The surface that this binder covers on KdsC, a 3-deoxy-D-manno-octulosonate 8-phosphate phosphatase from Myxococcota, centres on a loop with exposed backbone. A short helix leads into the loop, and nearby lie a polar N-terminal helix and a later helix that mixes hydrophobic and charged side chains.

The target's sequence is: MPSSQAKSEDQRARLASIELLTFDIDGTLTDATTWWAGEPVGWVQRYSVRDGEALLRIARAGLTVVPLSRNKTASARRRVEHLGCATDWLGVTDKIAALEQICARHGGVRPEHVLHVGDGLDDAPVFERVGLGVAVADAHPGALSAAHLVLQAVGGARAIEELELRLRSADNPRLLDRQASARGPA

The starting design is a minibinder of 66 residues: MDEKIYIFASLWKDEDGKFYLVFEKYKESNGKIELIGEKAREATEEEMLKYLFEDKQELAKKELSK

Predicted starting complex, target first:
Amino acid sequence: MPSSQAKSEDQRARLASIELLTFDIDGTLTDATTWWAGEPVGWVQRYSVRDGEALLRIARAGLTVVPLSRNKTASARRRVEHLGCATDWLGVTDKIAALEQICARHGGVRPEHVLHVGDGLDDAPVFERVGLGVAVADAHPGALSAAHLVLQAVGGARAIEELELRLRSADNPRLLDRQASARGPA
Amino acid sequence: MDEKIYIFASLWKDEDGKFYLVFEKYKESNGKIELIGEKAREATEEEMLKYLFEDKQELAKKELSK
């Protein structure tokens, strides 16, 4: 039977190995709700400022973040643009094909060094392909089953902030400059 | 004193496809995040369902105080 310490070391090693973070929008960055705001606005969603700031901090530290979503609404595109993220993989229908394009575009990062965070059944195949599939706590049962990590947070309510903390606690090399920046050399 | 404490409960899946409930306590101070408490135990299907519906903060606090 594996010890609690051996499990913890493996988990931290997996988090420390991540070079690219992909994330879904609906049900991950949002609480999976949407409403019709009328023409010309269309369908809209609600976003957590905390997760937006976490994405910004992660990206500024040097870990590439990329939205990967079936969502093609103007509202989601505007949010992604506001966060300074690529919009190339919004409105996708084949998340595996998109994941391969993302990896190729980012220096040929191997899928085992990708973390994908999602909530839907269409995220489950992505979880099985990447090094770390992460589900939010209120994810679809199929996504929960396929994930390697199920977060405490639900979608739209600090899931990315929780993920940032976990990556930093694992001393992920792409995020170490925040620790150096906060303290400074003597 | 800029010290913050974070307590999490999560589920981690091992190579055999079994889930573990993992409870973690972190301290953030001076821009550093340190894991200061951790427990894990194998999760049953029933416990996975409870994880979805129970207050994860209180569960983690309870487990880490044992």

The binder's first strand runs along target residues H148 to Q152, while its other strands and its helices reach the surrounding surface. All structures here, and the direction of every change in binding, come from computation and have not been checked by experiment. Each mutant is made from, and compared with, the best design so far, called the incumbent.

What follows from replacing F to Q at position 8 together with K to M at position 13? In the first strand, binder F8 rests against target Q152, E162 and L165. Binder K13 hydrogen-bonds to the backbone of target S145 and A146, and both touches H148 and pairs with its backbone. The result is a large predicted loss, and the mutant cannot be placed reliably on the target. Lost packing, lost hydrogen bonds or both could be responsible.

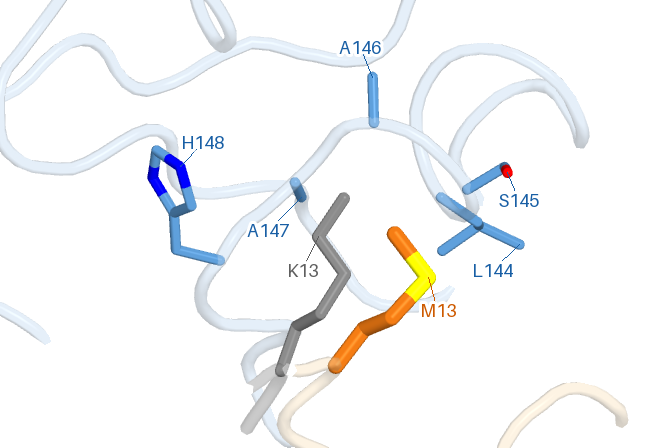
K to M at position 13, overlaid on the earlier pose near target L144 to H148, with the old side chain gray, the new one orange and target residues blue. These views use one predicted model apiece and draw its polar contacts as dashes; only those that persist from model to model count as bonds in the text.

How about K to A at position 13 alone, removing the side chain that reaches target S145 and A146? Predicted affinity decreases. The alanine keeps the contacts with target H148, and its backbone bonds to target R14, but the bonds to S145 and A146 disappear, as does the salt bridge from binder D14 to target K7. Since S145 and A146 end a helix, where exposed carbonyls welcome a positive charge, lysine probably serves as a cap.

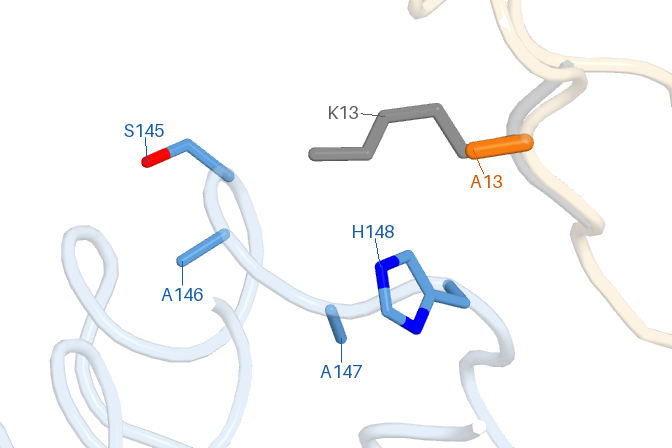
K to A at position 13, beside target S145, A146, A147 and H148.

What if that helix end meets the opposite charge, through K to E at position 13? Predicted affinity decreases sharply, and no dependable bound arrangement emerges. Glutamate cannot donate lysine's hydrogen bonds and is likely repelled by the carbonyl oxygens.

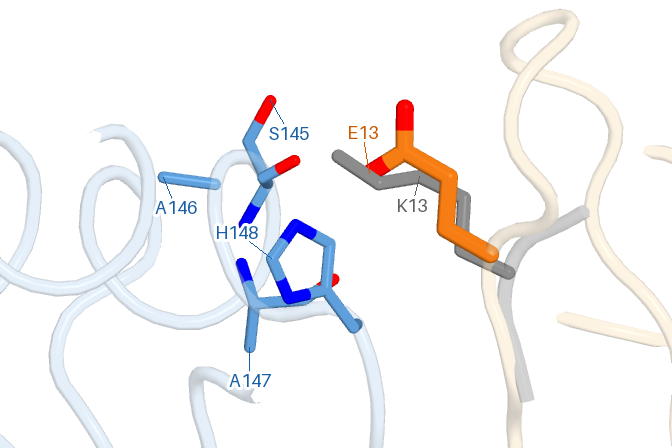
K to E at position 13, with target residues S145 to H148.

And how does K to Y at position 13 fare, offering a ring and a hydroxyl where lysine meets target S145, A146 and H148? The predicted loss is again large, with no trustworthy model of the complex. Tyrosine can donate a hydrogen bond, but its rigid ring may not fit where the flexible lysine does.

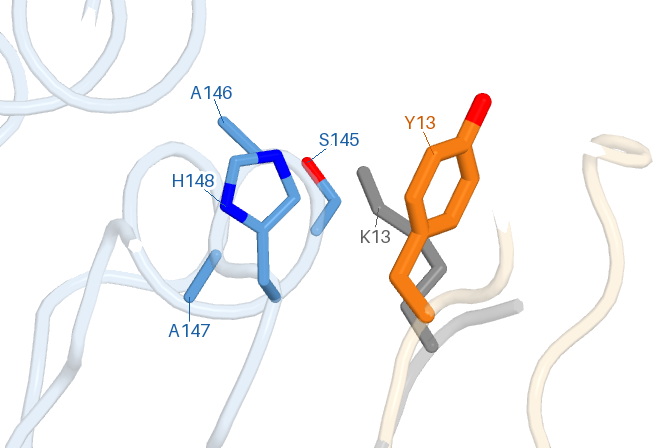
K to Y at position 13, shown against target S145 to H148.

What does L to A at position 11 do, given that this first-strand leucine touches target V150 and pairs with its backbone? Predicted affinity is about unchanged, and the starting design remains the incumbent. Alanine keeps both kinds of contact, suggesting that leucine's bulk is dispensable. Elsewhere, binder Y51 loses its bonds to the backbone of target V150 and L151, while binder E38 and Q57 gain polar links to target R12 and Q152, respectively.

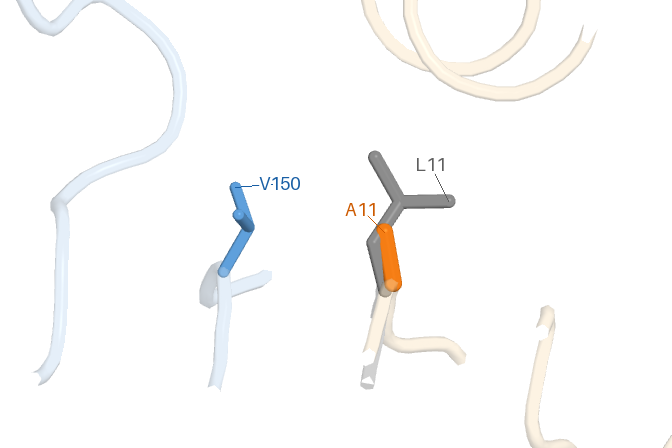
L to A at position 11, next to target V150.

How does K to T at position 13 compare, putting a short, strand-friendly residue in place of the link to target S145 and A146? It brings a large predicted loss and leaves the binder's placement uncertain. Threonine is probably too short to cap the helix. Alanine cannot cap it either yet costs less, so threonine's branching may also be awkward here.

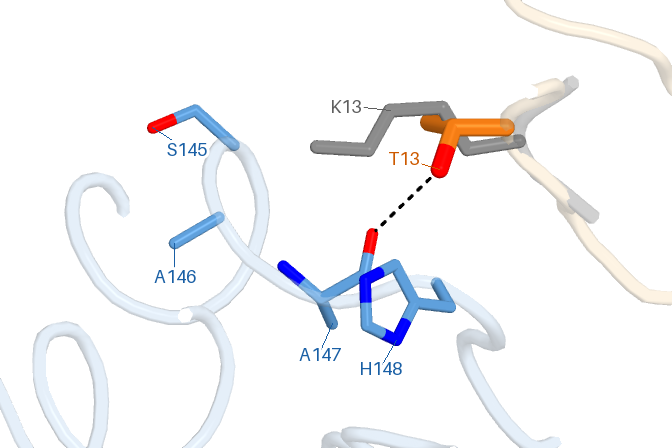
K to T at position 13, near target S145 to H148.

What comes of Y to S at position 6 with A to D at position 9? Binder Y6 lies against target L165, and the backbone of binder A9 bonds to target Q152. Predicted affinity decreases steeply, without a credible docked structure. Serine may give up hydrophobic contact, and aspartate may bring charge into a tight space, but their effects cannot be separated.

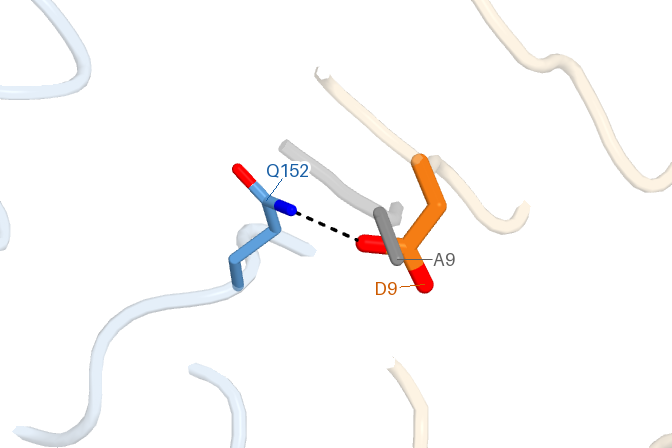
A to D at position 9, beside target Q152.

What about I to N at position 7 and Q to N at position 57? These residues, in the first strand and second helix, only graze target Q152. The pair gives a predicted loss. Both asparagines still only graze Q152, and binder E38 and A40 even gain contacts with target R12 and S4, so the contacts do not explain the result. Asparagine may support the strand less well than isoleucine.

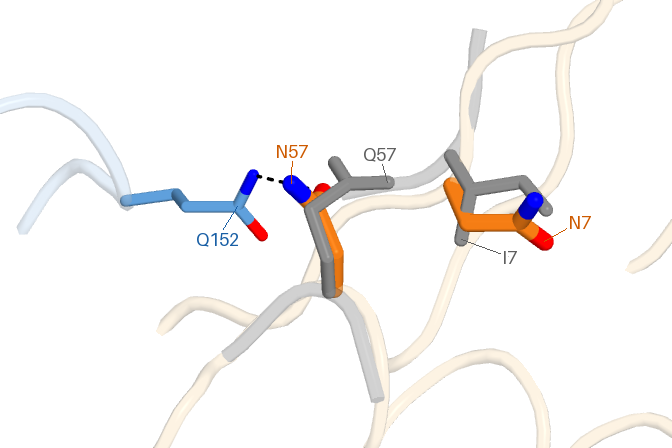
I to N at position 7 and Q to N at position 57, with target Q152.

Where does L to Y at position 35 lead, when this third-strand leucine just brushes target S8, R12 and S169? Predicted affinity decreases. Tyrosine settles against target R12 and binder A40 meets target S4, but binder I33 loses touch with target R168. The ring may make its own contact at a neighbour's expense.

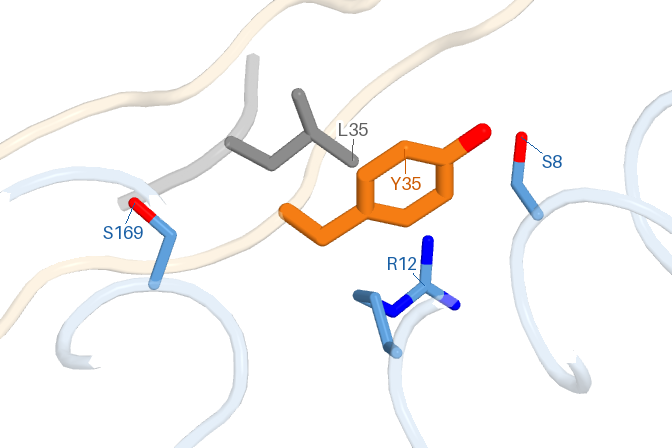
L to Y at position 35, among target S8, R12 and S169.

What happens with L to T at position 11, where leucine touches and pairs with target V150? This is a predicted gain, and the mutant becomes the incumbent. Threonine preserves both contacts. Binder W12 leaves target L15 and gains R14 and H148, binder E45 bonds to target S145, and binder Y51 loses the same bonds as with alanine. Since alanine is neutral here, smaller size alone seems insufficient, and threonine's branched shape may steady the paired strand.

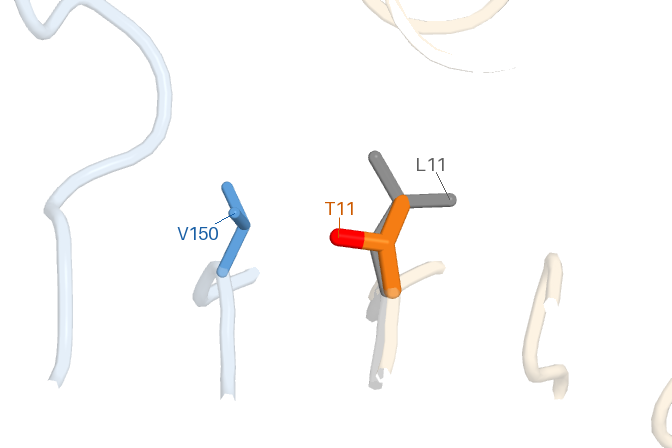
L to T at position 11, alongside target V150.

How much does E to I at position 38 matter, given that this third-strand glutamate touches and hydrogen-bonds to target S8? Predicted affinity holds roughly level, and the replacement is not kept. Isoleucine lies against target S4 and S8, so added packing may offset the missing bond.

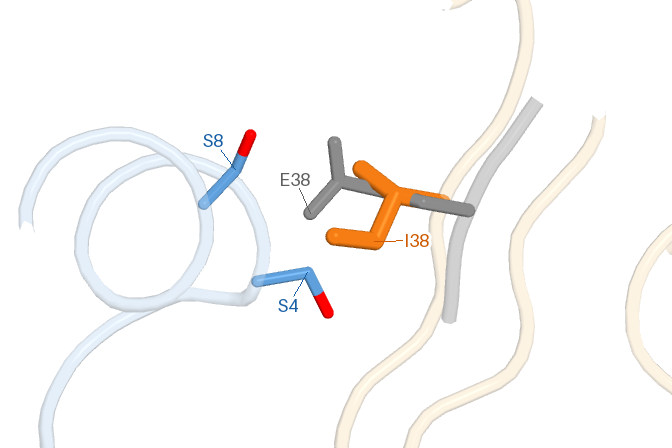
E to I at position 38, with target S4 and S8.

What is the effect of A to S at position 40 plus E to F at position 45? In the incumbent, A40 in the third strand touches target S4, and E45 in the first helix bonds to target S145. Predicted affinity increases, and both replacements are carried forward. Serine contacts target K7, while phenylalanine covers target L144 and S145. Binder E24 also meets target S8, and binder L49 leaves target L144. Burying that leucine under a ring is a plausible benefit, although neither replacement is tested alone.

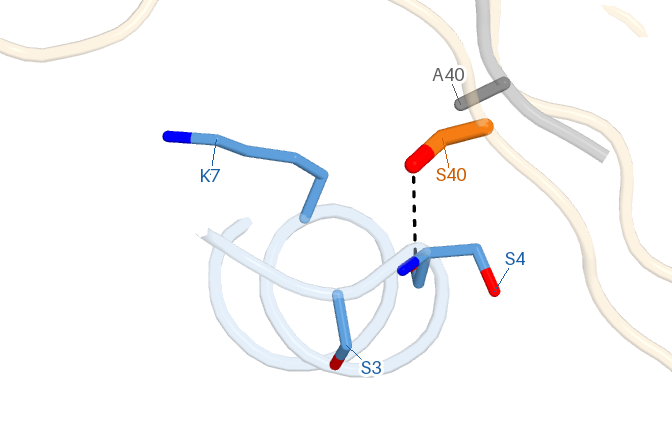
A to S at position 40, near target S3, S4 and K7.

What of K to M at position 56, which removes the charge from a second-helix residue leaning on target Q152? A predicted loss follows. Methionine finds no lasting contact with the target, perhaps because this polar spot suits lysine's charged tip better.

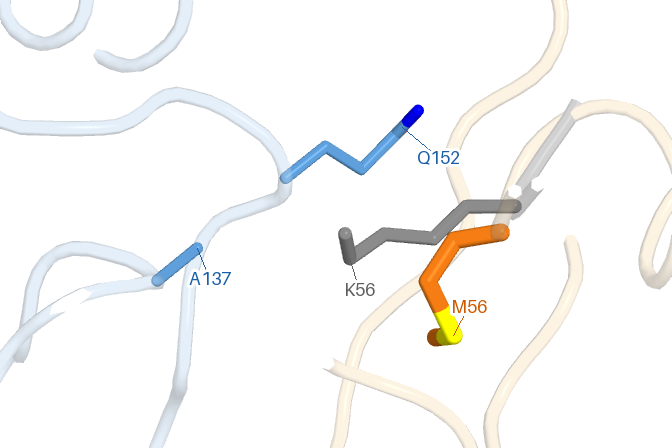
K to M at position 56, with target A137 and Q152.

How does the design respond to S to V at position 29, a second-strand site with no persistent target contact? There is essentially no predicted change, and the incumbent stays. Valine also makes no steady contact, which probably explains the indifference.

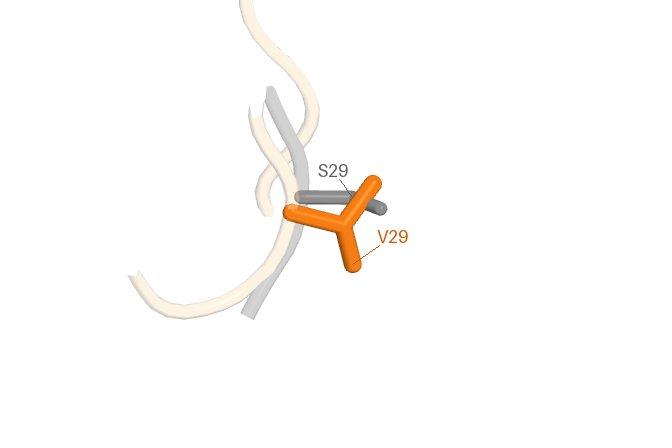
S to V at position 29, with no target residue near enough to draw.

Which way does I to Y at position 33 go, where the third-strand isoleucine sits against target R168 and S169? Predicted affinity increases, making this the new incumbent. Tyrosine keeps the same partners, and binder L52 gains contact with target A137. A broad ring may cover the arginine better, though the unchanged partners leave the reason open.

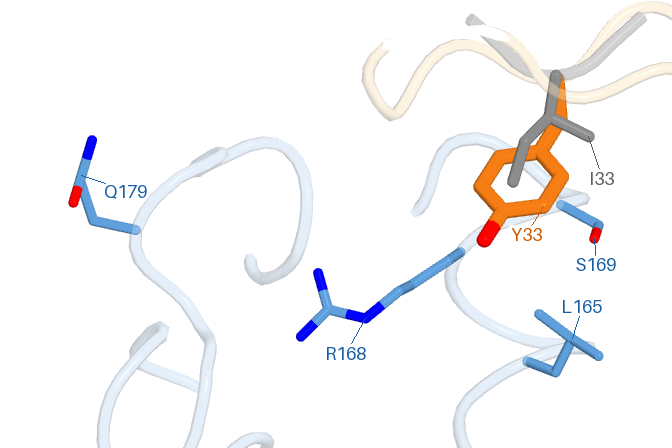
I to Y at position 33, beside target L165, R168, S169 and Q179.

What results from S to Q at position 10 with K to T at position 13 in this background? Binder S10 now bonds to target Q11, and binder K13 still engages target S145, A146 and H148. The predicted loss is large, and no reliable complex is found. The threonine is very costly by itself in the starting design, so it may suffice here, leaving glutamine's effect unknown.

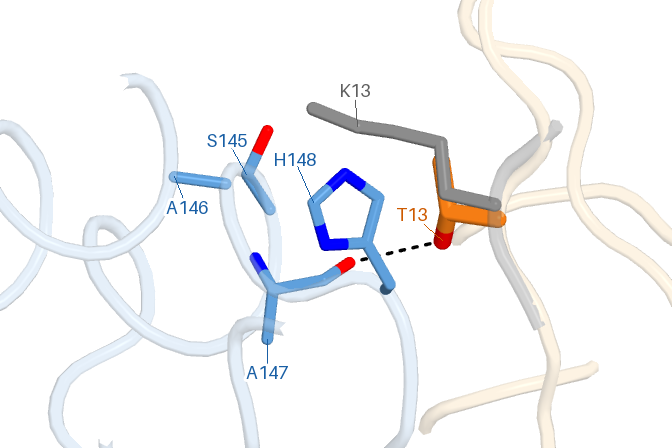
K to T at position 13, with target S145, A146, A147 and H148.

The best design overall therefore carries L to T at position 11, I to Y at position 33, A to S at position 40 and E to F at position 45. It shows a large predicted gain over the start, and its interface is modelled with confidence.

Its sequence is: MDEKIYIFASTWKDEDGKFYLVFEKYKESNGKYELIGEKSREATFEEMLKYLFEDKQELAKKELSK

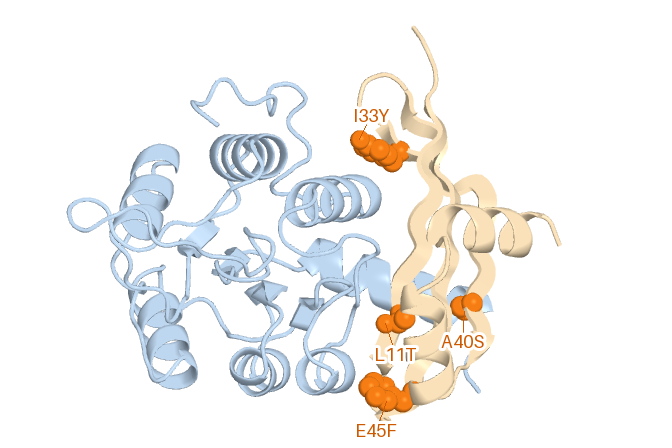
The whole final complex, with the target pale blue, the binder pale orange and the side chains that differ from the start as orange spheres.

The predictions favor a binder whose first strand pairs with target H148 and V150, with lysine at position 13 reaching the helix end and threonine at position 11. Between them, binder W12 lies against both the target's N-terminal helix and its loop. Aromatic side chains cover the flanks: binder Y6, F8 and Y33 meet the target helix from L165 to S169, and binder F45, favored together with S40, covers target L144. Lysine is preferred to methionine at position 56, while positions 29 and 38 tolerate the replacements tried.

The predictions argue most strongly against giving up binder K13. They also disfavor tyrosine at position 35 and, on the evidence of paired replacements only, polar residues at positions 6 to 9.